Editing a nanobody against a TusA-related sulfurtransferase

The target is a TusA-related sulfurtransferase from Gammaproteobacteria. The site is a patch of strands and loops with helical residues at its edges, and the binder is a 114-residue nanobody.

Target sequence: MQHTPTETEITELLDASGLSCPLPLLKAKQALSQMAPGEVLKVIATDAGSVRDFRVYVDNSDHEMVDSFTEGECYIHIIRRGKVMQKGSKSLNA

Starting binder: QVQLVESGGGLVQVGGSLRLSCVVSGSISSTYVVGWYRQAPGKRREMVADITSNDITLYAGSVKGRFTISRDNAKKTSYLQMNNVKPEDTGVYYCRLGQFRLYWGQGTQVTVSS

This is the structural model for those sequences.
């Protein structure tokens, strides 16, 4: 098989449908902090503002935007957790 | 612990219909996404349909207009109605539940024959 990422490589899923900005991003940040580097989060959002929120956040982070697209009334964000080394767990506990 | 049991798979003729069921049991939250994914031999597992806790549906382009996903929260059951099936719909169909972590069923075989 080719090396193209797919939805079957998703590790975690966040249903942020029905939530208004900035809640989709805030919940996604919490989810990503609980994930290991390299794991992939799919976020299902319905607020169009999430597109810019996630793009800005991911672009300023170690995370990777694997894909971002619209399907029906949903905005889908697929994010690979970056290498937030020793600080992930310690930051949450501090 | 969450368990997913698929049923309803089998042999179906091209142009025919089949209805898959997925019963969810165990400790689940009030909010979850349930969906159907399929894998043909030699291919990657692909999304077929998802339905959110707000009943928002998502479909792969290859099945839109032919397949319908639904859920009955009282029965903790998801359904995939497959209409006008094609040979390319052949594969193992997996139920998937997402409430942060993902849970998968063991799959049910669908074979479309002419």
């Amino acid at each position: 098989m080719q090396h193209t990422p797919t939805e079957t490589e998703i590790t975690e899923l966040l249903d942020a449908s029905g939530l208004s900005c900035p809640l989709p991003l805030l919940k996604a940040k919490q989810a990503l902090s609980q994930m290991a580097p390299g794991e992939v989060l799919k976020v299902i959002a319905t607020d169009a503002g999430s597109v810019r929120d996630f793009r800005v956040y991911v672009d300023n982070s170690d995370h990777e935007m694997v894909d971002s697209f619209t399907e029906g009334e949903c905005y889908i964000h697929i994010i690979r957790r970056g290498k937030v080394m020793q600080k992930g767990s310690k930051s949450l506990n501090a | 612990q969450v368990q997913l049991v698929e049923s309803g798979g089998g042999l179906v003729q091209v142009g025919g219909s089949l209805r898959l069921s997925c019963v969810v049991s165990g400790s689940i939250s009030s909010t979850y996404v349930v969906g159907w994914y399929r894998q043909a031999p030699g291919k990657r597992r692909e999304m077929v349909a998802d339905i959110t806790s707000n009943d928002i549906t998502l479909y792969a382009g290859s099945v839109k207009g032919r397949f319908t996903i639904s859920r009955d929260n009282a029965k903790k059951t998801s359904y995939l109605q497959m209409n006008n099936v094609k040979p390319e719909d052949t594969g193992v169909y997996y139920c998937r539940l997402g409430q942060f972590r993902l849970y998968w069923g063991q799959g049910t075989q669908v074979t479309v024959s002419s």

All structures and effects here come from computer prediction, and none is measured. Residues are numbered sequentially along each chain, without antibody conventions. Each trial edits the reference, meaning the best binder so far.

Does S53R make this binder stickier to the target? Prediction: No, far less sticky. In the binder's CDR2 loop, S53 hydrogen bonds to target D15 through both backbone and side chain. Arginine could in principle pair with aspartate, but the variant has no reliable placement on the target. The long side chain may not fit where serine does.

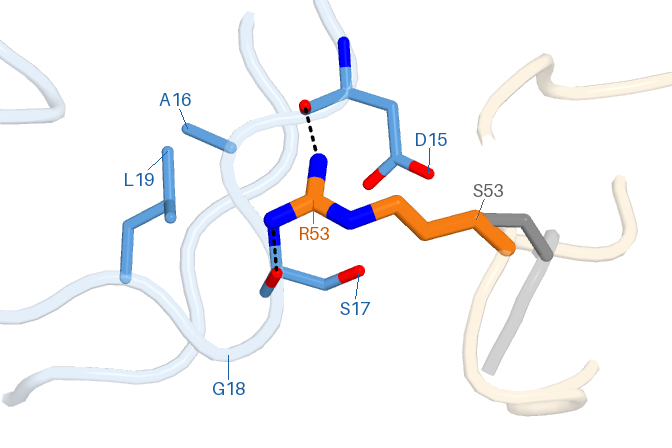
S53R near target D15, S17 and G18, with the old side chain gray, the new one orange and target residues blue. Only one of the repeated predictions is pictured each time, with dashes for its possible hydrogen bonds; only those that persist from model to model count as bonds in the text.

Do V33M and L58N loosen the binder's hold? Prediction: Yes, greatly. V33 in CDR1 rests against target L13, D15 and I44, while L58 in CDR2 meets target I44, E71 and C74. No convincing complex emerges after the edits. Crowding by methionine or lost hydrophobic contact at asparagine could each be responsible.

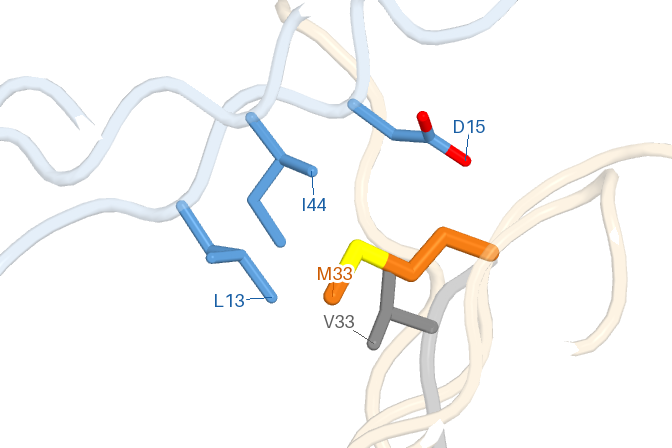
V33M beside target L13, D15 and I44.

Does the S53A variant bind more tightly than the reference? Prediction: No, less tightly. Alanine lacks serine's hydroxyl and only grazes target D15, with both hydrogen bonds gone. Binder I56 also loses contact with target E73. The hydroxyl probably helps anchor this part of CDR2.

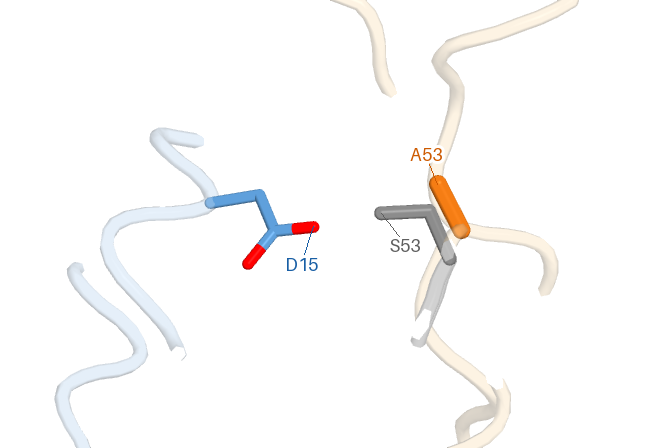
S53A beside target D15.

Does D50K make the binder stickier? Prediction: No, far less sticky. D50 in CDR2 forms a salt bridge with target K42. Lysine reverses the charge and lengthens the side chain, either of which might explain why the model can no longer place the binder with confidence.

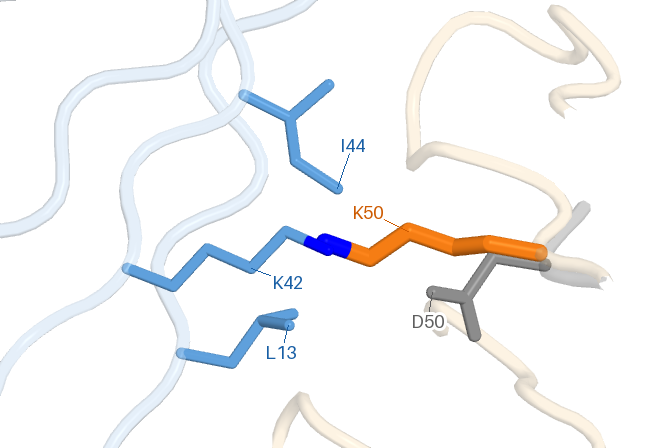
D50K, laid onto the reference's pose, with target L13, K42 and I44.

Does L58K weaken the hold on the target? Prediction: Yes, sharply. Binder L58 lies against target I44, E71 and C74, and the lysine variant finds no dependable position. Although E71 offers an opposite charge, the largely nonpolar I44 and C74 probably make poor neighbors for lysine.

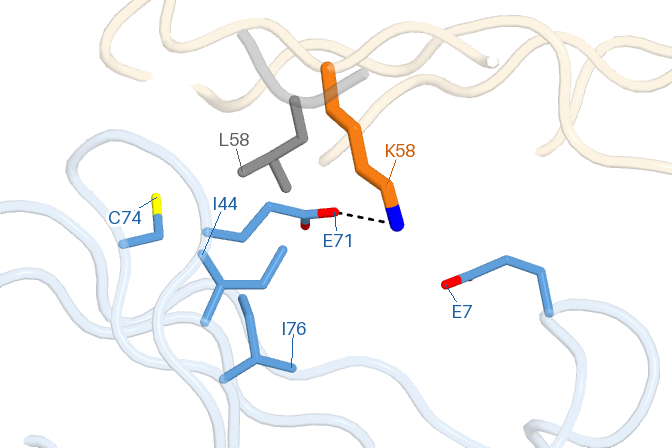
L58K among target I44, E71, C74 and I76.

Does the variant with G98L and F100L bind more tightly than the reference? Prediction: No, much less tightly. In CDR3, G98 just brushes target L13, while F100 contacts target E12 and A31 and shares a backbone hydrogen bond with L13. The edited complex is too uncertain to read, and this trial alone cannot separate the two edits.

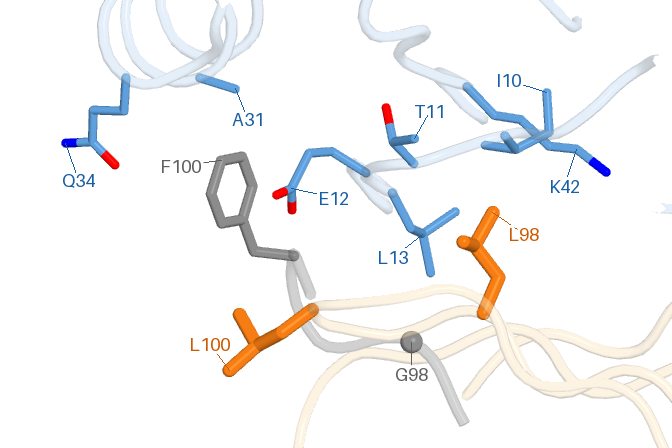
G98L and F100L near target E12, L13 and A31.

Is the binder stickier with T52R? Prediction: No, far less sticky. T52 in CDR2 sits against target I44, and with arginine there is no trustworthy arrangement of the two proteins. A long, charged side chain seems ill suited to a spot where compact threonine meets a hydrophobic residue.

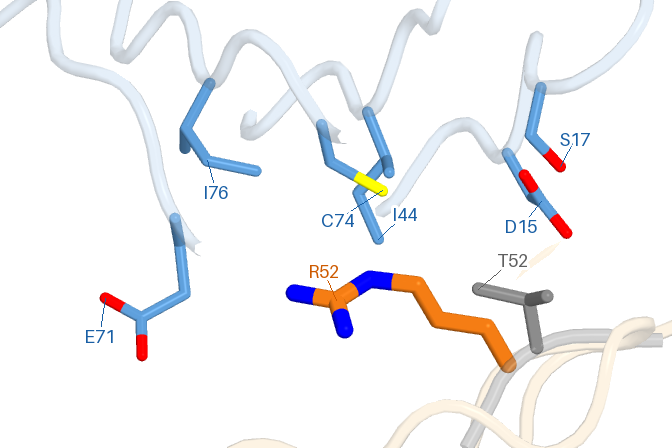
T52R near target D15, S17 and I44.

Do I56H and Y59K reduce how well the binder holds on? Prediction: No, the hold becomes firmer. In CDR2, H56 keeps isoleucine's contacts with target E73 and C74, reaches target T46, and adds a hydrogen bond to E73, as its polar ring allows. Binder T52 also gains packing and a hydrogen bond with target S17. Binder position 59 only skims target E71 before and after, so histidine is the likelier contributor, though neither edit is tested alone. Both carry forward.

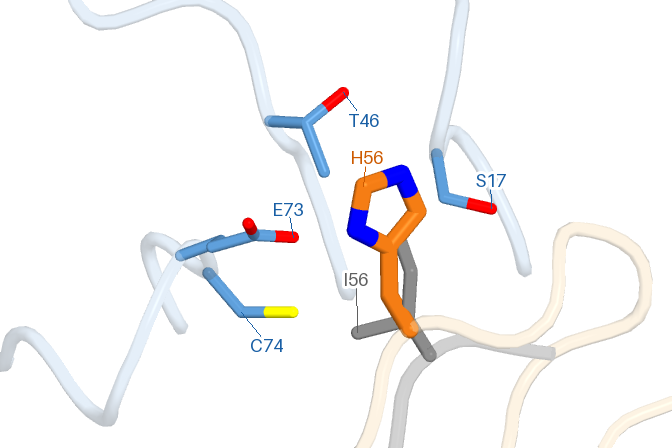
I56H with target S17, T46, E73 and C74.

Does the N54T variant bind more tightly than the reference? Prediction: Yes, more tightly. N54 in CDR2 hydrogen bonds to both the backbone and side chain of target S17. Threonine gives up the backbone bond, keeps the other and nestles against S17. Its short, branched shape may fit this target loop more closely. N54T joins the reference.

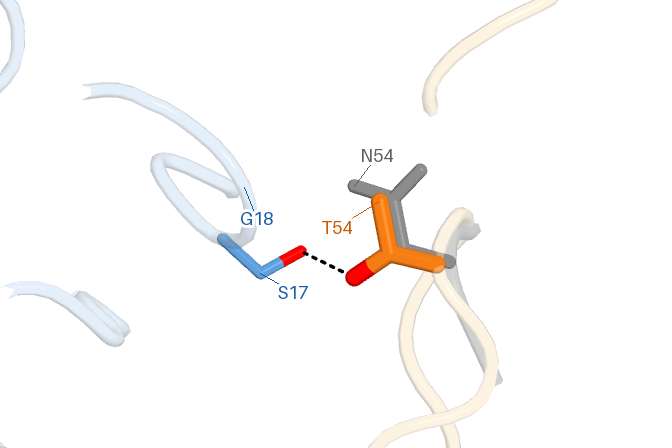
N54T beside target S17 and G18.

Does F100L alone make the binder stickier? Prediction: Yes, stickier. Leucine preserves the backbone hydrogen bond with target L13 and trades phenylalanine's contacts at target E12 and A31 for one at L14. This hydrophobic pairing apparently outweighs the loss of binder R101's backbone hydrogen bond to target E12. The edit is kept. It also casts suspicion on G98L in the earlier pair, although the reference has changed since then.

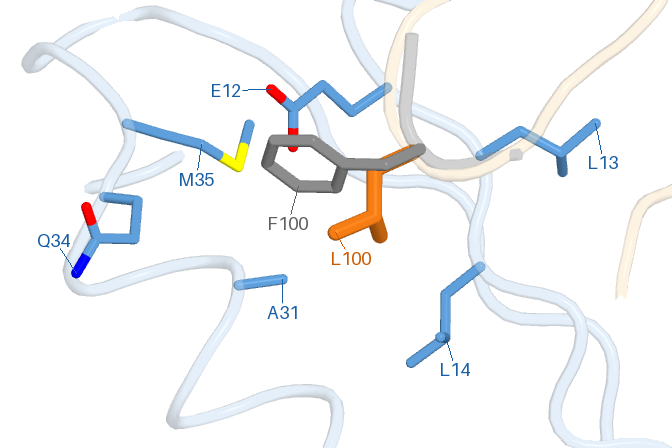
F100L near target E12, L13, L14 and A31.

Does D50W loosen the binder's hold? Prediction: Yes, greatly. In the current reference, binder D50 has no salt bridge and sits near the like charge of target E7. Tryptophan removes that pairing and touches target L13, while binder M47 and Q99 gain contacts with target E7 and D15, respectively. However, binder R96 loses a salt bridge to target E7, L58 leaves target I44, and L102 leaves target I10. The bulky ring probably shifts the wider interface.

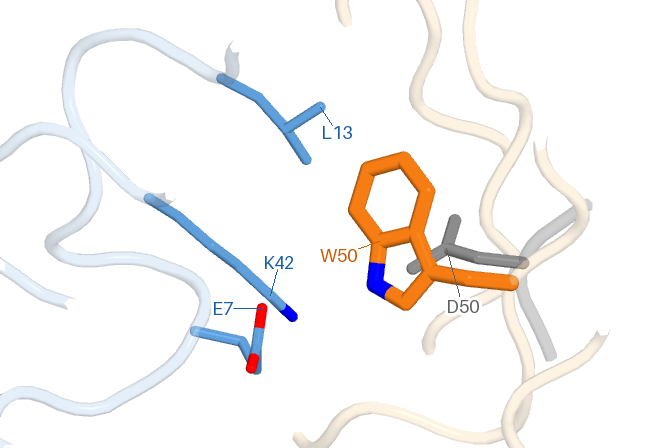
D50W with target E7, L13 and K42.

Do R96K and L100Q give tighter binding than the reference? Prediction: No, much weaker binding. In CDR3, R96 forms a salt bridge with target E7 despite lying near target K42, whereas lysine merely grazes target L13. Q100 retains the backbone bond to L13 but loses leucine's packing against target L14. Binder Y37 also loses packing with E7, and D50 trades its closeness to E7 for a salt bridge with K42. Either edit could account for the decline.

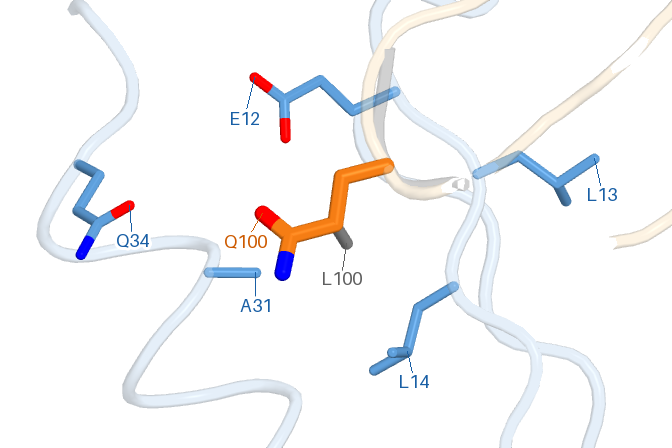
L100Q near target E12, L13 and L14.

Does D50Y make the binder stickier? Prediction: No, far less sticky. Tyrosine removes the negative charge near target E7, yet leaves the binder without a credible placement. Lysine, tryptophan and tyrosine are all larger than aspartate, so limited room is a plausible common explanation.

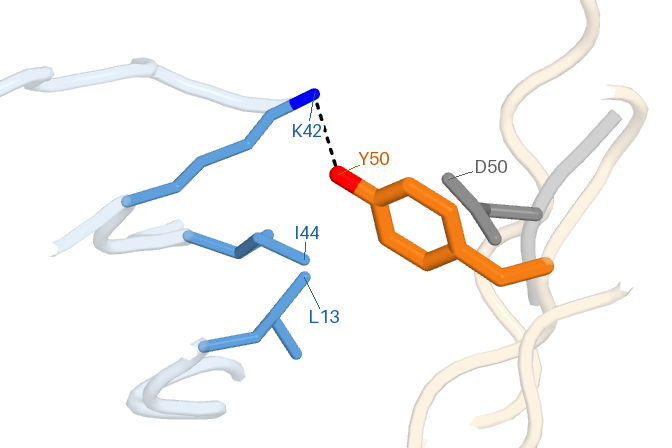
D50Y with target L13, K42 and I44.

Do G98T and L100F weaken the hold? Prediction: Yes, severely. Binder G98 lightly touches target L13 and L100 engages target L13 and L14, but the variant's contacts cannot be assigned reliably. Restoring phenylalanine alone would simply recreate the previous reference, so G98T is the likely source of the disruption. CDR3 may need glycine's small size or backbone freedom.

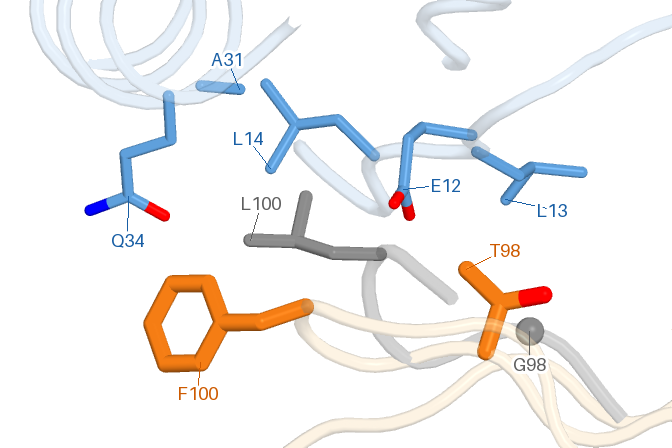
G98T and L100F near target E12, L13, L14 and A31.

Does the variant with T52E and S53G bind more tightly than the reference? Prediction: No, much less tightly. Binder T52 contacts target S17 and I44, hydrogen bonding to the former, and S53 bonds twice to target D15. The variant yields no convincing complex. Glutamate may repel D15 and glycine removes a useful hydroxyl, but their separate effects are unknown.

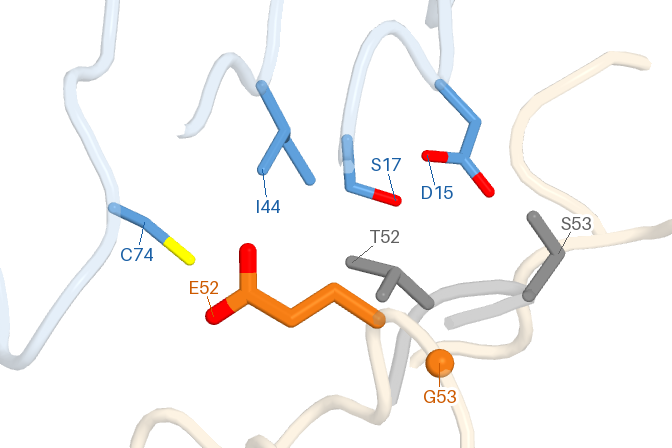
T52E and S53G, laid onto the reference's pose, with target D15, S17 and I44.

Is the binder stickier with L58F? Prediction: No, about equally sticky. Phenylalanine covers the same target residues that leucine now does: I44, E71, C74 and I76. Elsewhere, binder D50 is no longer close to target E7, and T52 loses its packing with target S17. The patch appears to accept either hydrophobic side chain, and the reference keeps leucine.

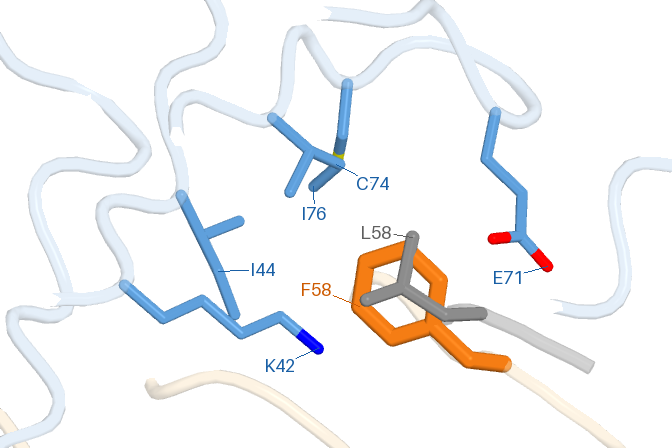
L58F among target I44, E71, C74 and I76.

Does L58N alone reduce the binder's hold? Prediction: Yes, by a large margin. Asparagine stays against target E71 and hydrogen bonds to it, but loses target I44, C74 and I76. One polar bond seems a poor exchange for covering that hydrophobic surface.

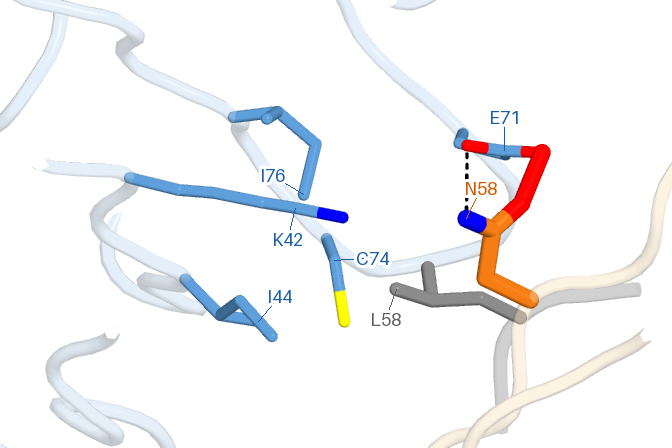
L58N among target I44, E71, C74 and I76.

Does the variant with H56L and L58V bind more tightly than the reference? Prediction: No, much less tightly. Binder L56 still meets target T46, E73 and C74 but lacks histidine's hydrogen bond to E73. The shorter V58 keeps target E71 and C74 while losing I44 and I76. Binder D50 exchanges its proximity to target E7 for a salt bridge with K42, evidently without compensating. Both edits may contribute.

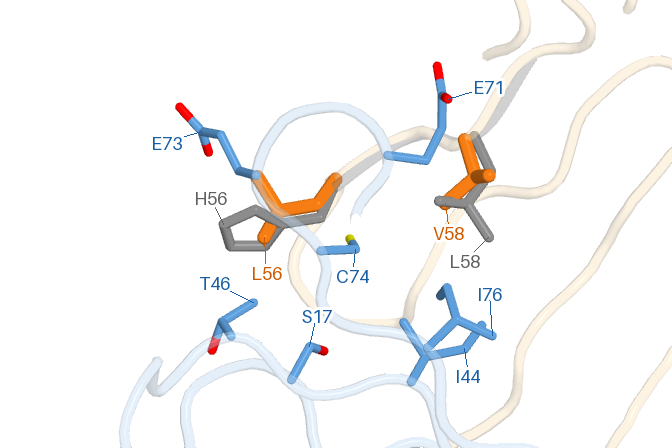
H56L and L58V with target I44, T46, E71, E73, C74 and I76.

The best design carries N54T, I56H, Y59K and F100L. It is predicted to bind far better than the starting nanobody, with a confidently modelled interface.

Final binder: QVQLVESGGGLVQVGGSLRLSCVVSGSISSTYVVGWYRQAPGKRREMVADITSTDHTLKAGSVKGRFTISRDNAKKTSYLQMNNVKPEDTGVYYCRLGQLRLYWGQGTQVTVSS

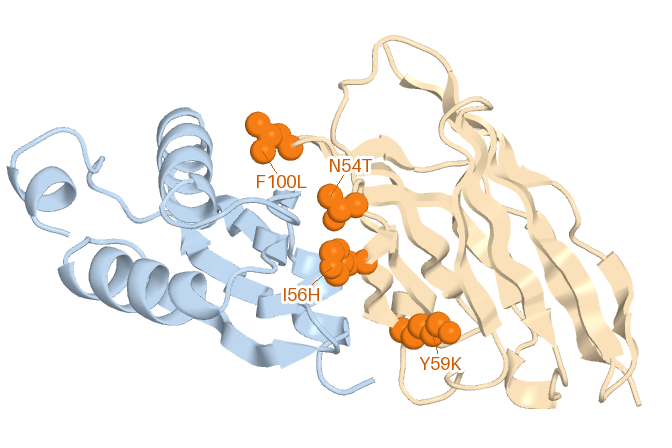
The final complex, with the target pale blue, the binder pale orange and side chains that differ from the start as orange spheres.

Against this target, the predictions favor small hydroxyl-bearing side chains at binder positions 52 to 54, where threonine, serine and threonine hydrogen bond to target D15 and S17. They favor histidine at 56, tested alongside K59, which both packs and bonds with target E73. Binder position 58 does best with leucine or phenylalanine, hydrophobic and large enough to span target I44, C74 and I76. Leucine at 100 meets target L14 while its backbone pairs with L13. Binder V33 and L102 add packing around target L13, and binder Y37 and R96 engage target E7.

The predictions argue against enlarging binder D50 or G98, putting long charged side chains at 52 or 53, removing the hydroxyl at 53, or making 58 polar. In these models, a new hydrogen bond or salt bridge does not rescue a design that gives up the hydrophobic packing around target I44.